# Designing a minibinder against SsrA-binding protein

The target is SsrA-binding protein from Enterobacteriaceae: MTKKKAHKPGSATIALNKRARHEYFIEEEFEAGLALQGWEVKSLRAGKANISDSYVLLRDGEAFLFGANITPMAVASTHVVCDPTRTRKLLLNQRELDSLYGRVNREGYTVVALSLYWKNAWCKVKIGVAKGKNSTINVQISKNANGRWIKHAS

The starting design is a minibinder of 84 residues: EEEEEGLTEEERKAQRNNMINQMKLLMRWYGSKFSKKTRKKFAKAIKKVKKEAEKPYTLEGFRELKKSYRKTMREFIAVVQKAQ

Backbone model:
Amino acid sequence: MTKKKAHKPGSATIALNKRARHEYFIEEEFEAGLALQGWEVKSLRAGKANISDSYVLLRDGEAFLFGANITPMAVASTHVVCDPTRTRKLLLNQRELDSLYGRVNREGYTVVALSLYWKNAWCKVKIGVAKGKNSTINVQISKNANGRWIKHAS
Amino acid sequence: EEEEEGLTEEERKAQRNNMINQMKLLMRWYGSKFSKKTRKKFAKAIKKVKKEAEKPYTLEGFRELKKSYRKTMREFIAVVQKAQ
């Protein structure tokens, strides 16, 4: 009798924002719940999610996962309107919300979505308070081999 | 090598529509708080996505559109956070 492993590390992860750590310095992470519809749960079980083009918006004392794609299953019910990119409410306690709002007041700070995963039966979003590496302007500055700064327009 | 390589034409169309819809939603939620300069940047960014949709598809072109969109959204989100 072999005890089955309770959970595989990879089976808990639904989606990663692979770009986030390249574009941002992550200062602090929070675990948020995600308000889902039934068809979305089925799609997440099948791994049909992409958060690389998502953003976290703070509005009116709440937080939202904006632009995350959850692709409907091919057999999704035709009785349900399935908007793959609907804005979804992030579920955080008031202390966490106050911290997020306070921390993003600082220049160059924002909140990014890092991963989606299952925790028991609940879908969670790891979000991070982050500072953009090029947060202030569309101009990138780098040094060439001679130590001279080079301006890049974007 | 990246997510864009495995996309069907229908998936790419959906991503372009998503880019436009997300920028429009930010304008609906926060547009009255945006400067004229920021509103013009939104309009240009939406037009860029629409113009890319009119061209023959290339993987390189779609990847470049995504990079441009992500950089633009990073800037818009920063402006949105300041408007709070």

The site centres on target strands that present Tyr55, Leu57 and Phe66, a largely hydrophobic patch bordered by charged residues such as Arg19, Asp53 and Arg59. The binder covers it with Leu25, Leu26 and Trp29 from helix 2, and Met73 and Ile77 from helix 4.

All structures and outcomes here are computed predictions, not experimental measurements. Each mutant is made from, and compared with, the best design so far, called the baseline.

## 1. L25R

L25R, in helix 2, is predicted to bind more tightly and becomes the baseline. Leucine only rests against target Phe66. Arginine keeps that contact, forms a salt bridge with target Asp83, and both touches and hydrogen-bonds to target Thr85. Its long stem and charged tip seem to suit the border between an aromatic ring and a polar loop, outweighing contacts lost by binder Asn18 and Gln22.

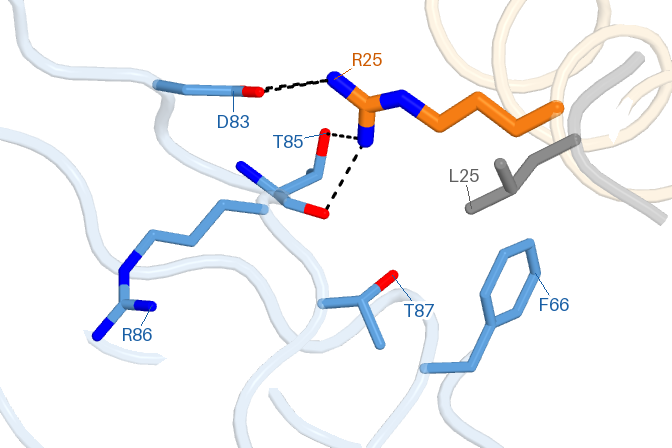
L25R beside target Phe66, Asp83 and Thr85, with the old side chain in gray, the new in orange and target residues in blue. Here and below, any dashes link polar atoms that lie close in one sampled model; the text follows the consensus of the predictions, so the two can differ.

## 2. R25G

With R25G, predicted affinity is lower, so Arg25 stays. Having no side chain, glycine only grazes target Phe66 and gives up the links to Asp83 and Thr85 in the target loop. Those losses probably explain the result, though glycine also tends to destabilize helices.

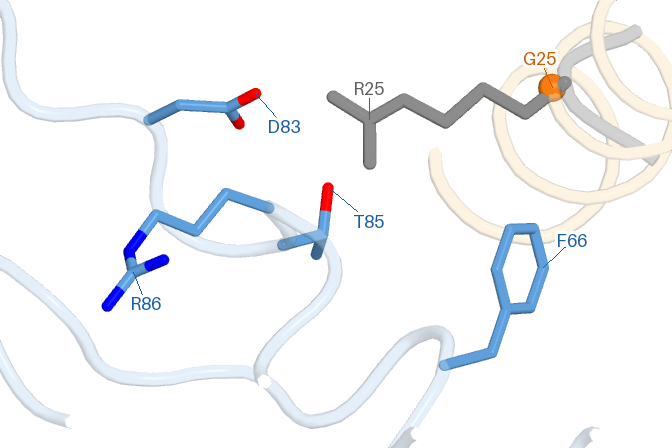
R25G with target Phe66, Asp83, Thr85 and Arg86.

## 3. E3D/R70F

The double mutant E3D/R70F is far less likely to bind, by the model, and is discarded. In the baseline, Glu3 of binder helix 1 forms a salt bridge with target Arg19, and Arg70 of helix 4 forms one with target Asp53. The shorter Asp3 finds no lasting partner, while Phe70 touches Asp53 without balancing its charge. The binder also shifts, and its Arg25 loses contacts. The broken bridges are a plausible cause, but the two mutations cannot be judged separately.

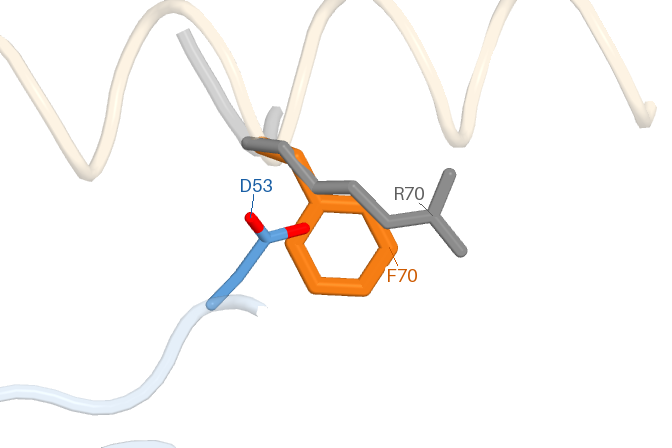
R70F near target Asp53, with the old binder superimposed on the new pose.

## 4. E3Y/R70Y

Placing tyrosine at both positions, E3Y/R70Y, is expected to hurt, and the baseline stands. Binder Tyr3 makes no stable contact, while Tyr70 lies against target Asp53 and hydrogen-bonds to it. Binder Trp29 also loses touch with target Leu57. Both salt bridges are again missing, and a neutral hydrogen bond may be too little compensation.

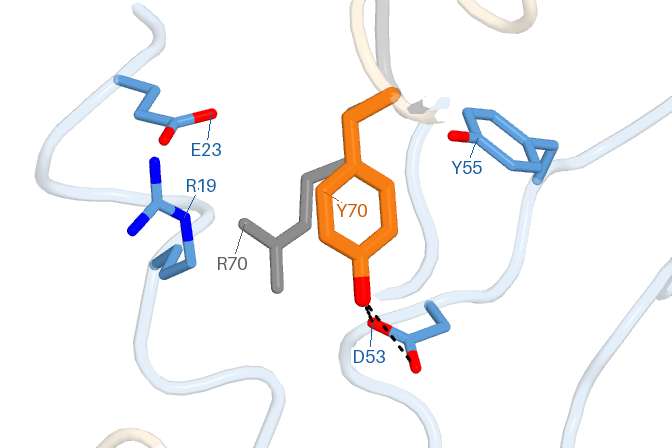
R70Y among target Arg19, Glu23, Asp53 and Tyr55.

## 5. W29E

Predicted affinity is higher with W29E, in helix 2, and the mutation is carried forward. Tryptophan spreads over target Leu57, Arg59, Phe64 and Thr87, whereas glutamate simply hydrogen-bonds to Thr87. Binder Arg25 stops packing against target Thr85, but helix 4 gains: its Val80 meets target Leu57, and its Gln81 hydrogen-bonds to the backbone of target Leu58. Removing the bulky ring may let that helix settle more closely.

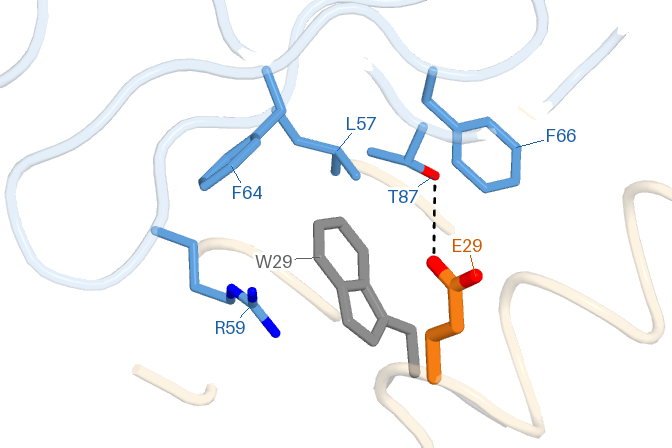
W29E facing target Leu57, Arg59, Phe64 and Thr87.

## 6. I77W

I77W, in helix 4, is predicted to bind much more weakly and is dropped. Isoleucine sits on target Tyr55 and Leu57. Tryptophan touches both and reaches target Phe66 too, but the binder moves and its Gln81 loses the bond to target Leu58. The ring is probably too large for this central position, so its extra contact comes at the cost of the overall fit.

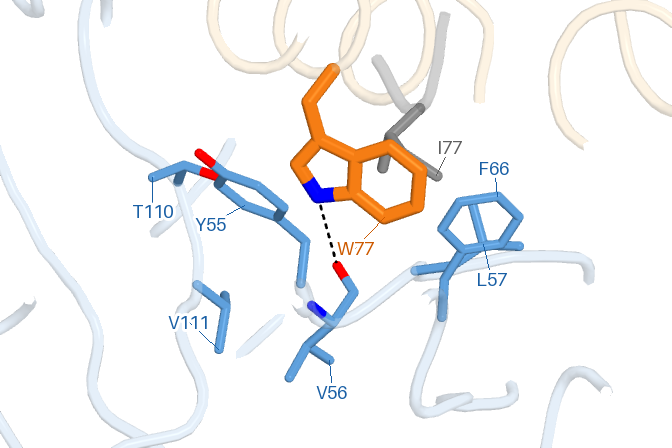
I77W against target Tyr55, Leu57 and Phe66.

## 7. E3Y

On its own, E3Y makes the design less likely to bind, by the model, so Glu3 is retained. In this baseline the glutamate only brushes target Ser52, and tyrosine only brushes target Arg19. These faint contacts explain little, although binder Ile77 also parts from target Leu57. The result cautions against blaming mutant 4 entirely on position 70.

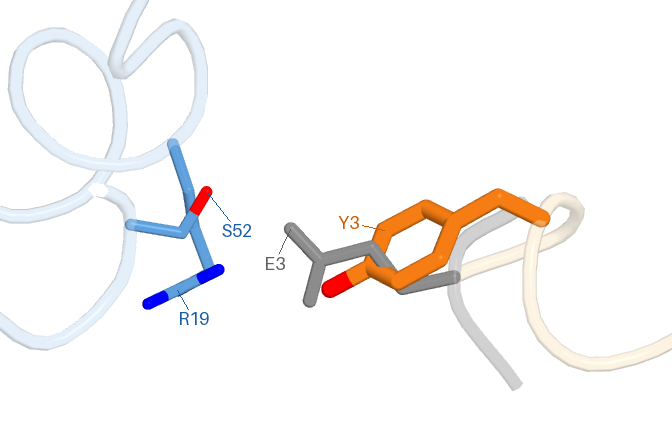
E3Y near target Arg19 and Ser52.

## 8. K66R

The conservative mutation K66R, in helix 4, lowers predicted affinity and is not kept. Lysine and arginine each form a salt bridge with target Asp53. With arginine, however, the binder is repositioned and its Gln81 no longer bonds to the backbone of target Leu58. Accommodating the broader charged group may displace the far end of the helix.

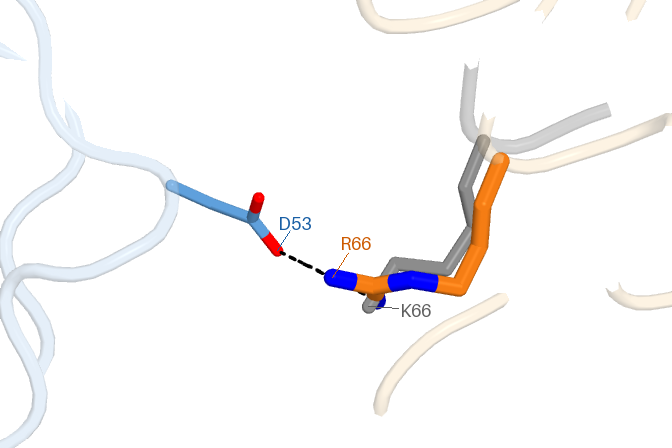
K66R beside target Asp53.

## 9. S32D/Q81N

S32D/Q81N is more likely to bind, by the model, and both mutations enter the baseline. Neither residue at position 32, in helix 2, holds a contact at this stage. In helix 4, Asn81 keeps glutamine's hydrogen bond to the backbone of target Leu58, packs against that residue, and adds a bond to the backbone of target Val56. The shorter amide appears to match the strand better, though its effect is not isolated.

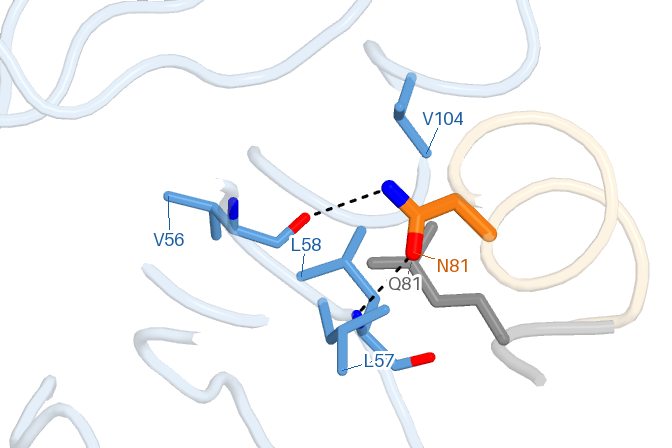
Q81N with target Val56, Leu57, Leu58 and Val104.

## 10. Y30M/V49I

Together, Y30M/V49I are expected to help, and this mutant becomes the baseline. Met30, in binder helix 2, lies on target Leu57 and Arg59 as tyrosine does, while position 49, in helix 3, stays out of the interface. Elsewhere, binder Lys33 gains contact with target Arg59 and a salt bridge to target Asp60, and binder Asn81 takes over from Val80 in touching target Leu57. Flexible methionine or altered packing within the binder could allow this adjustment; neither can be credited alone.

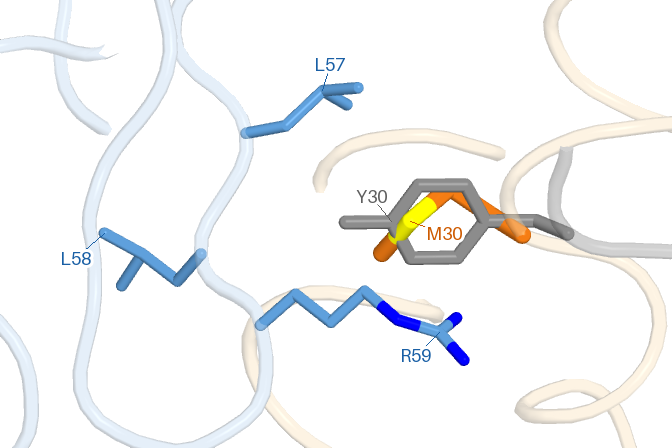
Y30M alongside target Leu57, Leu58 and Arg59.

## 11. A78H

A78H, in helix 4, leaves predicted affinity about the same and is not adopted. Alanine has no persistent contact, whereas histidine hydrogen-bonds to the backbone of target Tyr109. A bond at the rim may do little more than replace one with water.

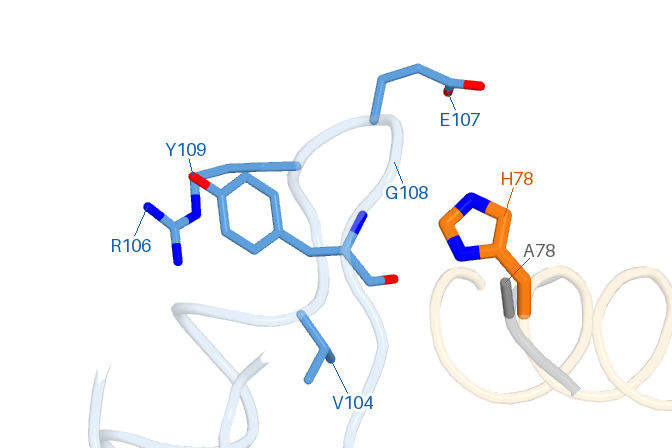
A78H near target Val104, Arg106, Glu107 and Tyr109.

## 12. V79I/K82A

V79I/K82A, also in helix 4, is predicted to bind about as tightly as the baseline, which stays. Binder Ile79 reaches target Ile141, a contact valine lacks. Binder Lys82 rests on target Asn105, while alanine scarcely reaches it or neighbouring Val104. A gain and a loss may cancel, or both may be unimportant.

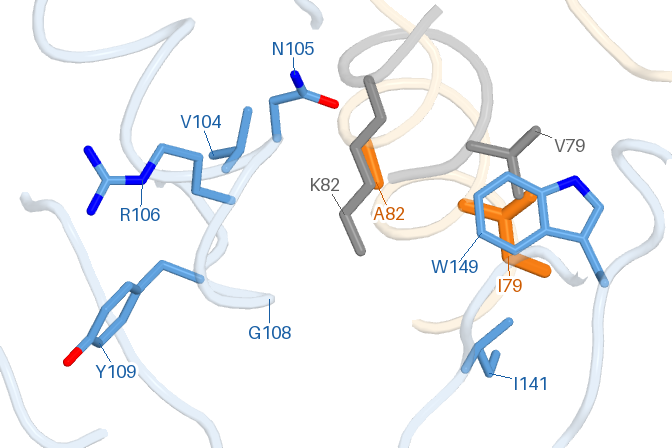
V79I/K82A with target Val104, Asn105 and Ile141.

## 13. Q84N

Shortening the binder's terminal residue with Q84N is expected neither to help nor to hurt, so Gln84 remains. Glutamine touches target Leu58, Arg59 and Tyr101 and hydrogen-bonds to the backbone of target Asp60. Asparagine keeps the Tyr101 contact and bonds to the Leu58 backbone instead, while binder Asn81 picks up target Val104. The exchange appears to be an even one.

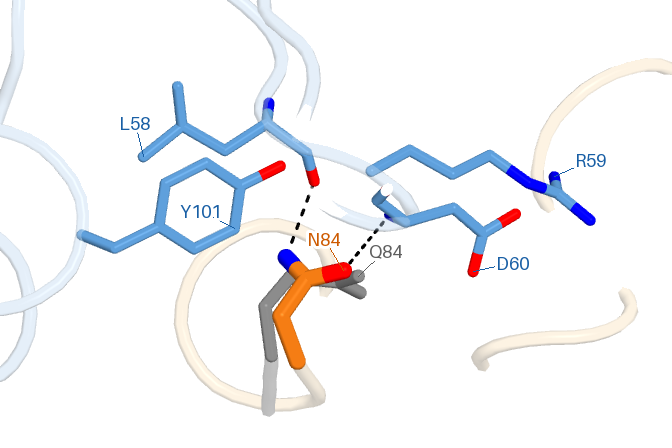
Q84N beside target Leu58, Arg59, Asp60 and Tyr101.

## 14. I77V

Predicted affinity is essentially unchanged by I77V, and the baseline keeps isoleucine. Valine still covers target Tyr55 and Leu57, although binder Glu3 loses its bridge to target Arg19 and binder Asn81 its contact with target Leu57. Taken with I77W, this suggests that the position tolerates a little less bulk far better than a lot more.

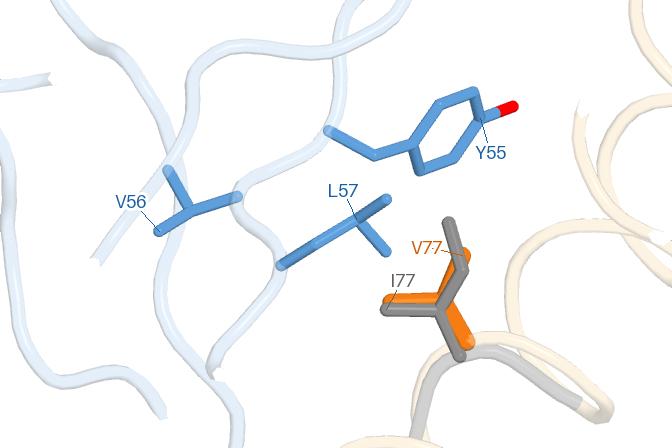
I77V against target Tyr55, Val56 and Leu57.

## 15. V80W

V80W, in helix 4, is predicted to bind more weakly and is set aside. Valine makes only marginal contact with target Leu57. Tryptophan hydrogen-bonds to the backbone of target Leu58 and leans on target Arg59. That arginine, however, loses its contact with binder Lys33 and the salt bridge it makes with binder Asp32 in this baseline. The ring probably disrupts more than it adds.

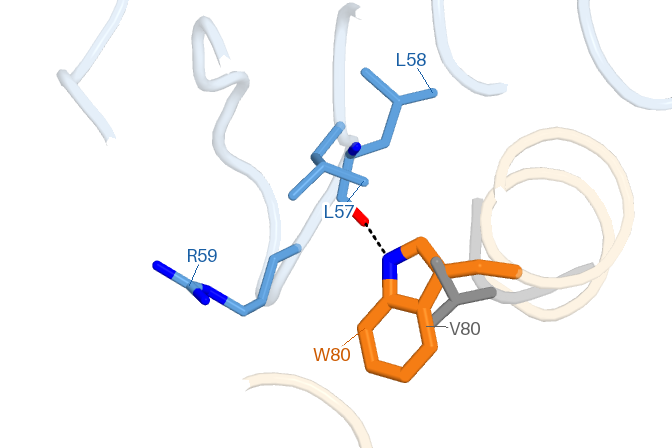
V80W with target Leu57, Leu58 and Arg59.

## 16. K33E

The charge reversal K33E, in helix 2, is about as likely to bind as the baseline, by the model, and is not taken up. Lysine pairs with target Asp60 but lies near the like charge of target Arg59. Glutamate pairs with Arg59 instead, and binder Val80 regains target Leu57. With opposite charges side by side, the target seems able to accept either sign.

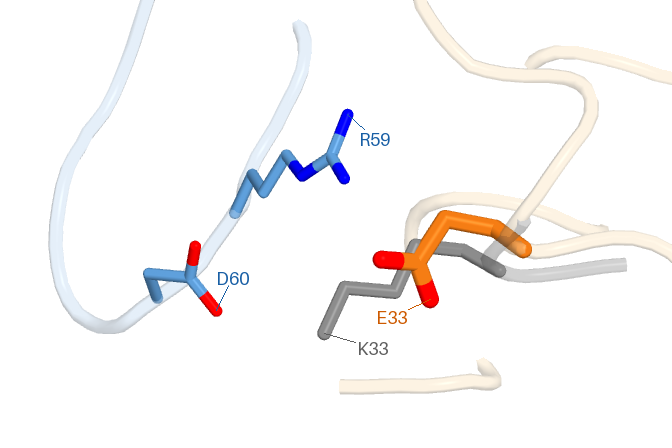
K33E facing target Arg59 and Asp60.

## 17. L26I/K82F

L26I/K82F is expected to hurt, and neither mutation is kept. In binder helix 2, Leu26 spans target Leu57 and Phe66, but isoleucine, which branches nearer the backbone, touches only Phe66. In helix 4, Phe82 rests on target Asn105 as lysine does. The lost hydrophobic contact is a reasonable suspect, though a cost from Phe82 cannot be excluded.

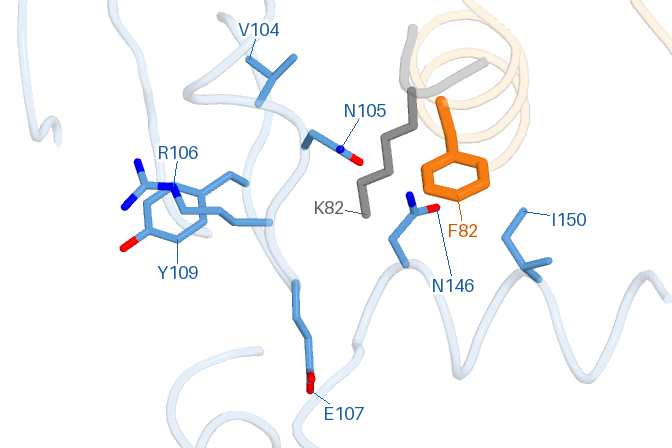
K82F among target Val104, Asn105, Arg106 and Tyr109.

## 18. K33L/A78H

With K33L/A78H, predicted affinity hardly moves, and the baseline holds. Binder Leu33 stays against target Arg59, shedding both lysine's repulsion there and its bridge to target Asp60. Binder His78 only skims the target around Arg106 and Glu107, and binder Val80 again meets target Leu57. The result agrees with the tolerance already seen at each position.

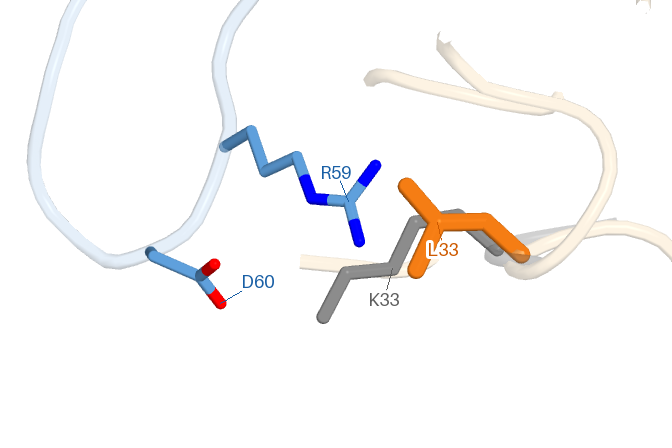
K33L beside target Arg59 and Asp60.

## The final design

The best design is mutant 10, which carries L25R/W29E/Y30M/S32D/V49I/Q81N. By the model, it is far more likely to bind than the starting design, and its interface is predicted with confidence.

Its sequence is: EEEEEGLTEEERKAQRNNMINQMKRLMREMGDKFSKKTRKKFAKAIKKIKKEAEKPYTLEGFRELKKSYRKTMREFIAVVNKAQ

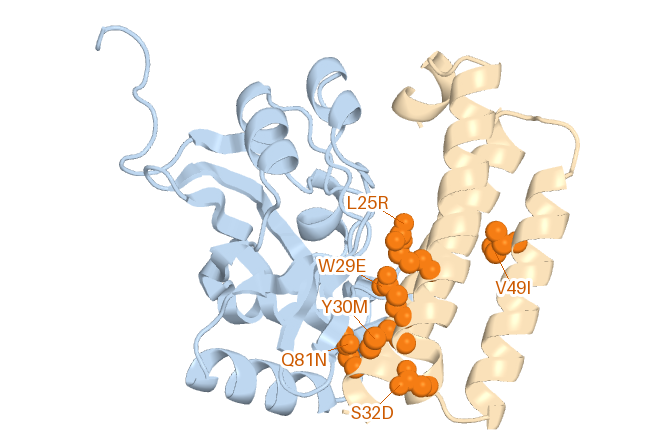
The final complex, with the target in pale blue, the binder in pale orange and side chains that differ from the start as orange spheres.

## What this target wants from a binder

The predictions favor moderately sized hydrophobic side chains over target Tyr55, Leu57 and Phe66, supplied here by binder Leu26, Met30, Met73 and Ile77. Valine serves about equally well at position 77.

Around that patch, they favor polar groups with suitable reach. The clearest cases, each tested alone, are binder Arg25, which engages target Asp83 and Thr85, and binder Glu29, which bonds to target Thr87. Paired mutations give less direct support for binder Asn81 against the backbone of target Val56 and Leu58, binder Asp32 near target Arg59, and binder Arg70 opposite target Asp53. The binder's Glu3 and Lys66 are also preferred to the replacements tried, whereas its positions 33, 78 and 84 accept the tested changes with little predicted effect.

The changes to avoid, by the model, are glycine at binder position 25 and tryptophan at 77 or 80. Added contacts alone do not raise predicted affinity: the favored side chains suit their own patch of the target while leaving helices 2 and 4 well seated.